The target is an arginine repressor from Bifidobacteriaceae.

Target sequence: MNEGIPTTRAARLRIVERLITHNIIESQQQLVHLLAREGIQVTQATLSRDLDDLKASKVRLPSGVFAYSVASDDQHAAVGPHYIDDVMAEKVRQRIEQQLAKVISGLITEVVCAQNLVVIHTPPGAAQYVASAIDKQPLDNVAGTIAGDDTVMMITTDNEAAEEKMDWLVSIASDAR

Starting binder: MYVRFPRLSRERVRELLRAFYEFVEEHEEIDLVNVSVYPDGDRLELYINIFDPLSPEVERELMRLFVRIMQ

Predicted complex (target, then binder):
Amino acid sequence: MNEGIPTTRAARLRIVERLITHNIIESQQQLVHLLAREGIQVTQATLSRDLDDLKASKVRLPSGVFAYSVASDDQHAAVGPHYIDDVMAEKVRQRIEQQLAKVISGLITEVVCAQNLVVIHTPPGAAQYVASAIDKQPLDNVAGTIAGDDTVMMITTDNEAAEEKMDWLVSIASDAR
Amino acid sequence: MYVRFPRLSRERVRELLRAFYEFVEEHEEIDLVNVSVYPDGDRLELYINIFDPLSPEVERELMRLFVRIMQ
């Protein structure tokens, strides 16, 4: 029922930004095609100016591909459910998990579960670094994290989720041998 | 100390911040803090960072405070 075709430059820029934020876009031609599916016809010259105005540029993703990204979002990988294939999505997920394993290898000294809390112990000064690495994961059923100096507390939505997260962390930490 | 709570209602953010600032009033050693609230869809995301060193006792008290509200 929603049939808005944007007619203003501001509306077009919002759609362009949305597309490059939620999809792996490797070329302007690909982006012209996606815009046409949204009912927007633009020339590559117009789109090039739009990308300049958004300060978008091609960056190298962890997967190794070059894709458009908005400059203010350099820690955000361009991942989209509409365009990335299943093989590419799986490779990105595996790389992110491998990076987590490197970070928490040797830094998690104990993980315990108490009700809907996952209590993670680290050496002094490492808790915030570990929590930041965990927060980069697309984790379900996590209500929040708190990191002190040597302790991270992960609050989950229920007790089963806490056990799942504990098992997951233990699995990742033991893989880093 | 680092704290992150995504997907909060406005009322929950208000409750957490009230408790936090009351705690800060009781602890003179807490001086350098950053509190940030961002949109998170129809909800809010709260970050609190405390840059001052905290004794283990004060740290545990503050962790328990946040856990109690969020449980």
């Amino acid at each position: 029922m929603n049939e808005g075709i944007p007619t203003t430059r501001a509306a077009r820029l919002r759609i362009v930004e949305r597309l490059i934020t939620h999809n792996i876009i490797e070329s302007q031609q690909q982006l012209v095609h996606l815009l046409a599916r949204e009912g927007i016809q633009v020339t590559q010259a117009t789109l090039s100016r739009d990308l300049d105005d958004l300060k978008a540029s091609k960056v190298r993703l962890p997967s190794g591909v070059f894709a458009y990204s908005v400059a203010s979002d350099d820690q955000h990988a361009a991942v989209g459910p509409h365009y990335i294939d299943d093989v590419m999505a799986e490779k990105v997920r595996q790389r992110i998990e491998q990076q987590l394993a490197k970070v928490i290898s040797g830094l998690i000294t104990e993980v315990v579960c108490a009700q809907n809390l996952v209590v993670i112990h680290t050496p002094p000064g490492a808790a915030q670094y570990v929590a930041s690495a965990i927060d980069k994961q697309p984790l379900d059923n996590v209500a929040g994290t708190i990191a002190g100096d040597d302790t991270v507390m992960m609050i989950t939505t229920d007790n089963e989720a806490a056990e799942e997260k504990m098992d997951w962390l233990v699995s990742i930490a033991s893989d880093a041998r | 100390m680092y704290v992150r709570f995504p997907r909060l209602s406005r009322e929950r953010v208000r409750e957490l911040l009230r408790a936090f600032y009351e705690f800060v009033e009781e602890h003179e050693e807490i001086d350098l803090v950053n509190v940030s609230v961002y949109p998170d869809g129809d909800r809010l995301e709260l970050y609190i960072n405390i840059f001052d060193p905290l004794s283990p006792e004060v740290e545990r008290e503050l962790m328990r405070l946040f856990v109690r509200i969020m449980q």

All structures here are computed, and every verdict on binding rests on a prediction of the interface, not a measurement.

What happens with lysine in place of the binder's Arg4 and threonine in place of its Val67? Arg4 shares a backbone hydrogen bond with the target's Thr145, and Val67 rests against the target's Leu117. Predicted affinity falls sharply, and no reliable pose emerges. Threonine may be too polar beside leucine, but either mutation could be responsible. The starting binder remains the reference, the best design so far.

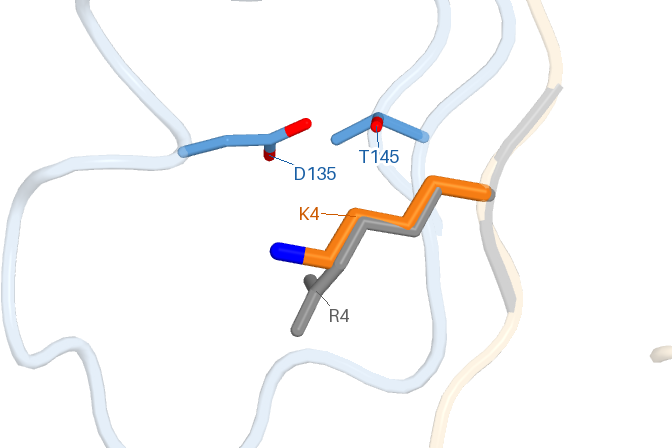
Lysine in place of binder Arg4, near target Asp135 and Thr145, with the old side chain gray, the new one orange and target residues blue. Dashes in these pictures mark polar contacts in a single prediction; the description keeps to bonds found in a majority of the models.

How does the binder fare with tryptophan in place of Tyr2 and tyrosine in place of Arg4? Tyr2 touches the target's Gln128 and Ala131 and hydrogen-bonds to its Asp135 and Ala147, while Arg4 pairs with its Thr145. This mutant badly underperforms in silico and cannot be placed with confidence. The new rings may disturb the backbone pairing, though their effects cannot be separated.

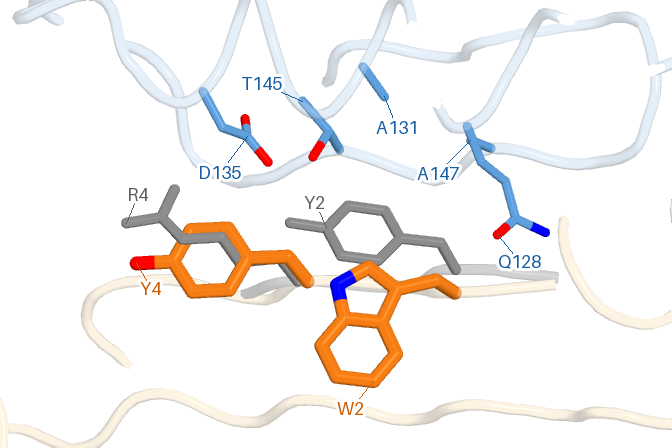
Tryptophan and tyrosine in place of binder Tyr2 and Arg4, with target Gln128, Asp135, Thr145 and Ala147.

What about glutamate in place of Tyr38, which sits on the binder's second strand without lasting target contact? The mutant comes out ahead in the prediction and becomes the reference. Glu38 makes no steady contact either, so the contacts leave the gain unexplained.

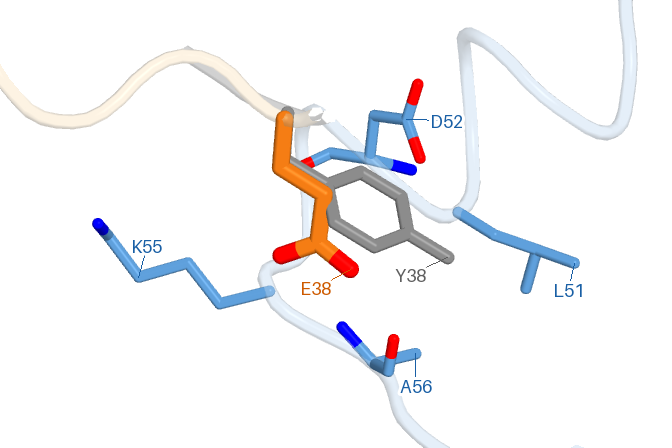
Glutamate in place of binder Tyr38, with target Leu51, Asp52, Lys55 and Ala56.

What follows from leucine in place of Pro6, a residue of the binder's first strand that grazes the target's Val142, Ala143 and Gly144? Predicted affinity rises, and Leu6 joins Glu38 in the reference. The binder shifts: Phe5 leaves the target's Gly144, while Leu6 rests on the target's Ala143 and forms a backbone hydrogen bond with it. Leucine has the backbone NH that proline lacks, which probably extends the strand pairing.

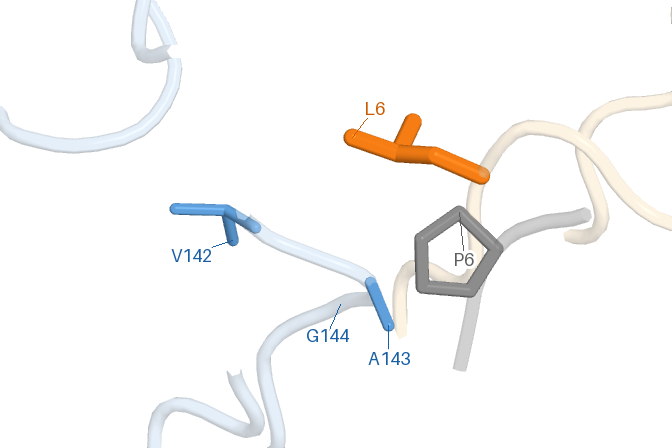
Leucine in place of binder Pro6, with target Val142, Ala143 and Gly144.

How does aspartate do in place of Gln71, the binder's terminal residue, which hydrogen-bonds to the target's Asn116? The result is a far poorer predicted binder. The pose moves, and Asp71 holds no steady contact. Aspartate is shorter and cannot donate a side-chain hydrogen bond, which may cost it the link.

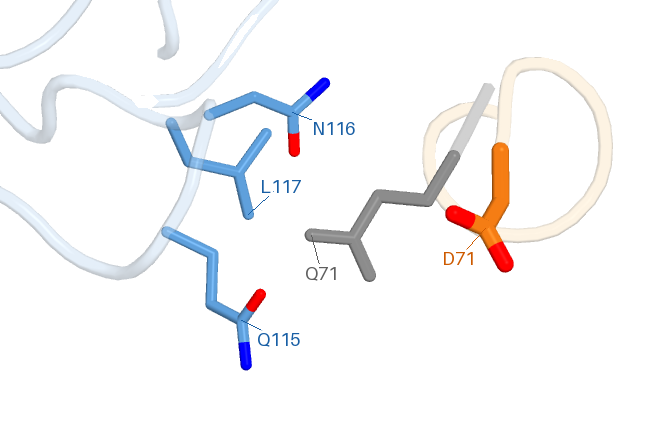
Aspartate in place of binder Gln71, with target Gln115, Asn116 and Leu117.

What does threonine do in place of the binder's Phe5, whose ring lies against the target's Ile146? The mutant comes out far behind in the prediction, with no dependable pose. A small, polar side chain probably covers this hydrophobic part of the target poorly.

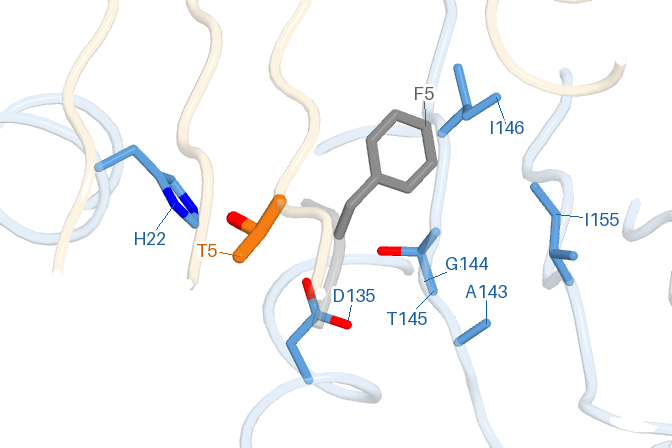
Threonine in place of binder Phe5, with target residues including Gly144, Ile146 and Ile155.

What if the binder has aspartate in place of Tyr47 and arginine in place of Glu59? Tyr47, on the third strand, has no regular target contact. Glu59, on the second helix, touches the target's Gly148 and hydrogen-bonds to its Asp149 backbone, close to the like charge of its Asp150. Predicted affinity falls steeply, and the placement becomes uncertain. Arginine may forfeit the hydrogen bond, or Asp47 may unsettle the fold.

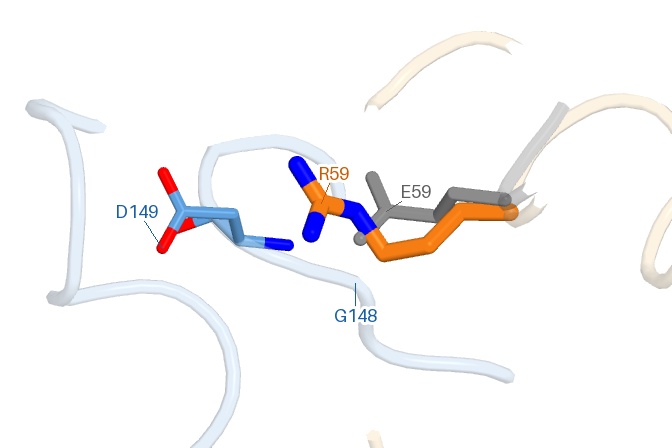
Arginine in place of binder Glu59, with target Gly148 and Asp149.

How does lysine fare in place of Met70, which reaches from the binder's second helix to the target's Ala143 and Ile155? It underperforms heavily in silico, yielding no trustworthy pose. Burying a charge against these nonpolar residues is likely to be costly.

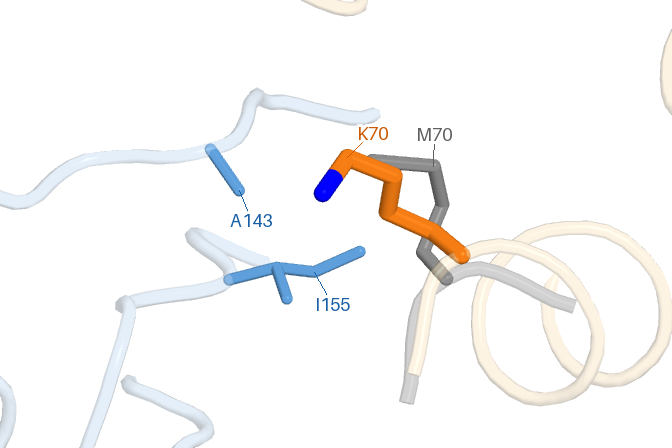
Lysine in place of binder Met70, with target Ala143 and Ile155.

What comes of tyrosine in place of the binder's Met1 and tryptophan in place of its Phe5, both of which touch the target's Ile146? This is a much poorer predicted binder, with no settled position. The larger side chains may crowd the interface, but neither is tested alone.

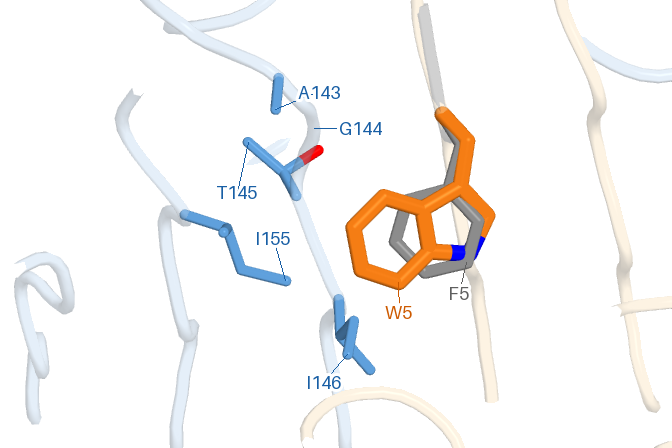
Tryptophan in place of binder Phe5, with target Ala143, Gly144, Ile146 and Ile155.

What about methionine in place of the binder's Phe51 and valine in place of its Phe66? Phe51 lies in a loop without steady target contact, while Phe66, on the second helix, meets the target's Ile146. The pair comes out far behind in the prediction. Val66 still reaches Ile146 and Met51 gains no lasting partner, but the binder shifts: its Phe5 loses Ile146, and its Leu6 and Arg7 engage the target's Leu139. Thinner packing around Ile146 may be the cause, though Met51 could contribute.

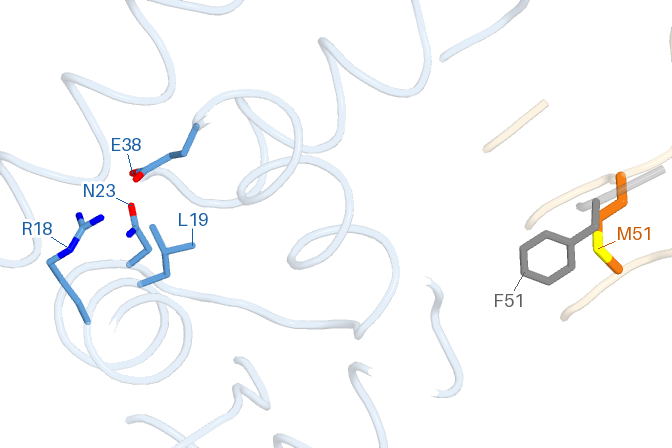
Methionine in place of binder Phe51, with target Arg18, Leu19, Asn23 and Glu38.

What happens with leucine in place of the binder's Met70, beside the target's Ala143 and Ile155? Predicted affinity falls. In the shifted pose, Leu70 only brushes Ile155, which the binder's Val67 now contacts. Methionine's longer, flexible chain seems to fill this spot better.

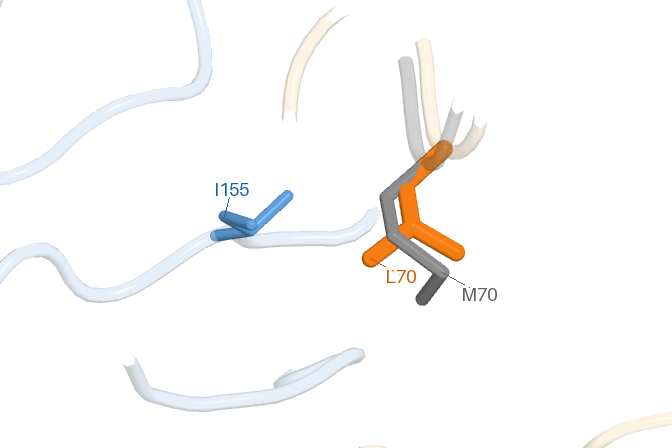
Leucine in place of binder Met70, with target Ile155.

How does tyrosine do in place of the binder's Glu59, which engages the target's Gly148 and Asp149 near its Asp150? The mutant strongly underperforms in silico, and its pose is unreliable. Glutamate's fit and hydrogen bond to the loop backbone apparently outweigh any repulsion from the nearby negative charge.

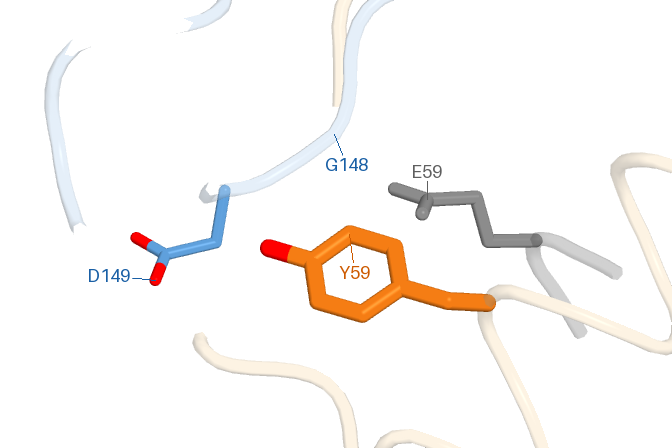
Tyrosine in place of binder Glu59, with target Gly148 and Asp149.

What does methionine do in place of Leu32, a binder loop residue with no persistent target contact? Predicted affinity is about the same, so the reference stands. The pose shifts, but Met32 finds no steady partner, consistent with a neutral hydrophobic exchange.

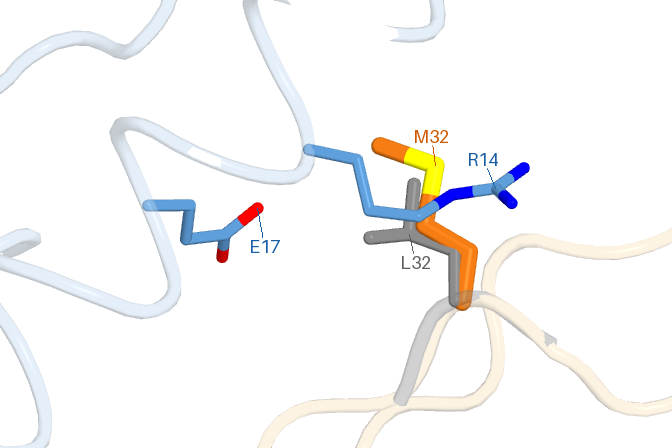
Methionine in place of binder Leu32, with target Arg14 and Glu17.

What if the binder carries tyrosine in place of Asn49 and arginine in place of Glu59? Asn49, on the third strand, has no stable target contact, while Glu59 holds the target's Gly148 and Asp149. The mutant comes out far behind in the prediction, without a credible pose. Every mutant lacking Glu59 has fared poorly, which suggests its loss matters, although Tyr49 may share the blame.

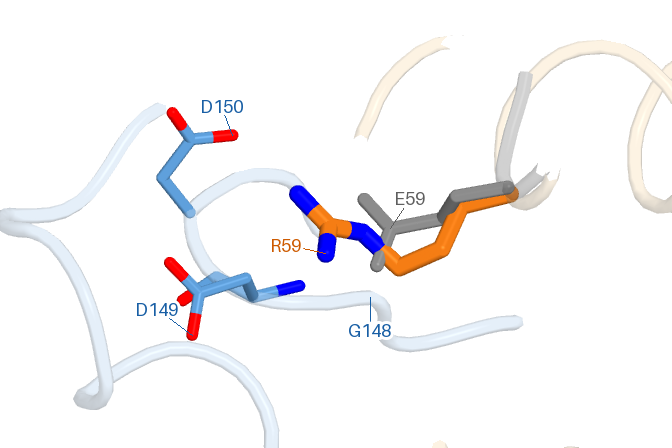
Arginine in place of binder Glu59, with target Gly148, Asp149 and Asp150.

What follows from leucine in place of the binder's Phe5 and phenylalanine in place of its Leu32? Phe5 leans on the target's Ile146, and Leu32 has no lasting target contact. This mutant outperforms the reference in silico and replaces it. Leu5 lightly touches the target's Ala143, Gly144 and Ile155, Phe32 makes no steady contact, and a shift brings the binder's Val67 onto Ile155. A compact hydrophobic residue at position 5 may let the helix settle better, but neither mutation can be credited alone.

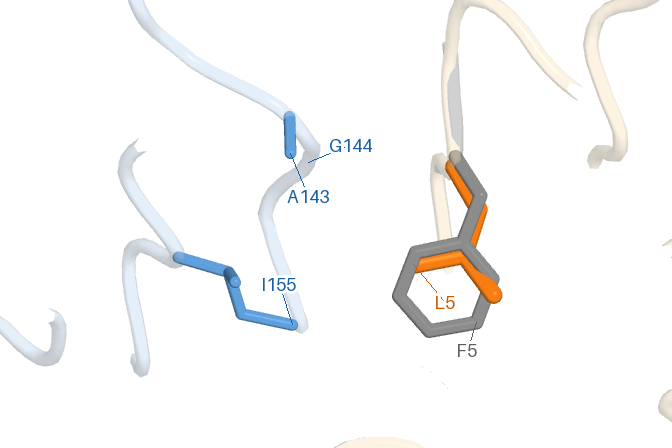
Leucine in place of binder Phe5, with target Ala143, Gly144 and Ile155.

This is the best design overall, carrying Leu5, Leu6, Phe32 and Glu38. It is a far better predicted binder than the starting design, with a confidently modelled interface.

Final binder: MYVRLLRLSRERVRELLRAFYEFVEEHEEIDFVNVSVEPDGDRLELYINIFDPLSPEVERELMRLFVRIMQ

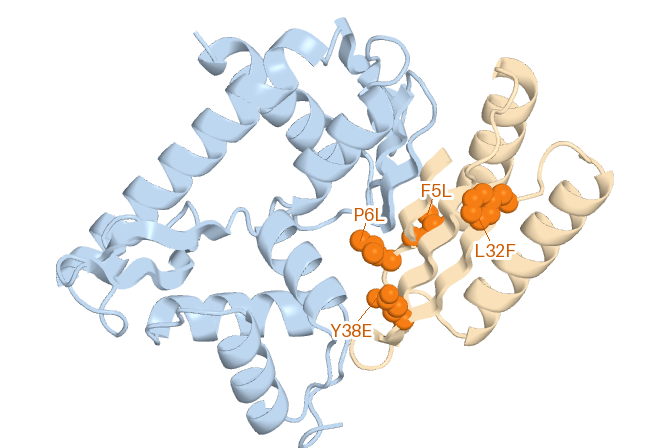
The final complex, with the target pale blue, the binder pale orange and side chains that differ from the start as orange spheres.

The predictions favor a binder strand that pairs with the target's backbone: Tyr2 with Ala147, Arg4 with Thr145 and Leu6 with Ala143. In the final model, the binder's Arg4 also forms a salt bridge with the target's Asp135. The target's hydrophobic face calls for nonpolar side chains, with the binder's Val3, Met63 and Phe66 on Ile146, its Val67 on Leu117 and Ile155, and its Met70 on Ala143 and Ile155. At the edges, the predictions favor keeping the binder's Glu59 for the target's Asp149 backbone and its Gln71 for the target's Asn116.

On the binder, they argue against threonine at position 5, proline at 6, tyrosine at 59, lysine or leucine at 70 and aspartate at 71. Tryptophan at 2 or 5, lysine or tyrosine at 4, arginine at 59, valine at 66 and threonine at 67 are also suspect, though each is seen only alongside another mutation.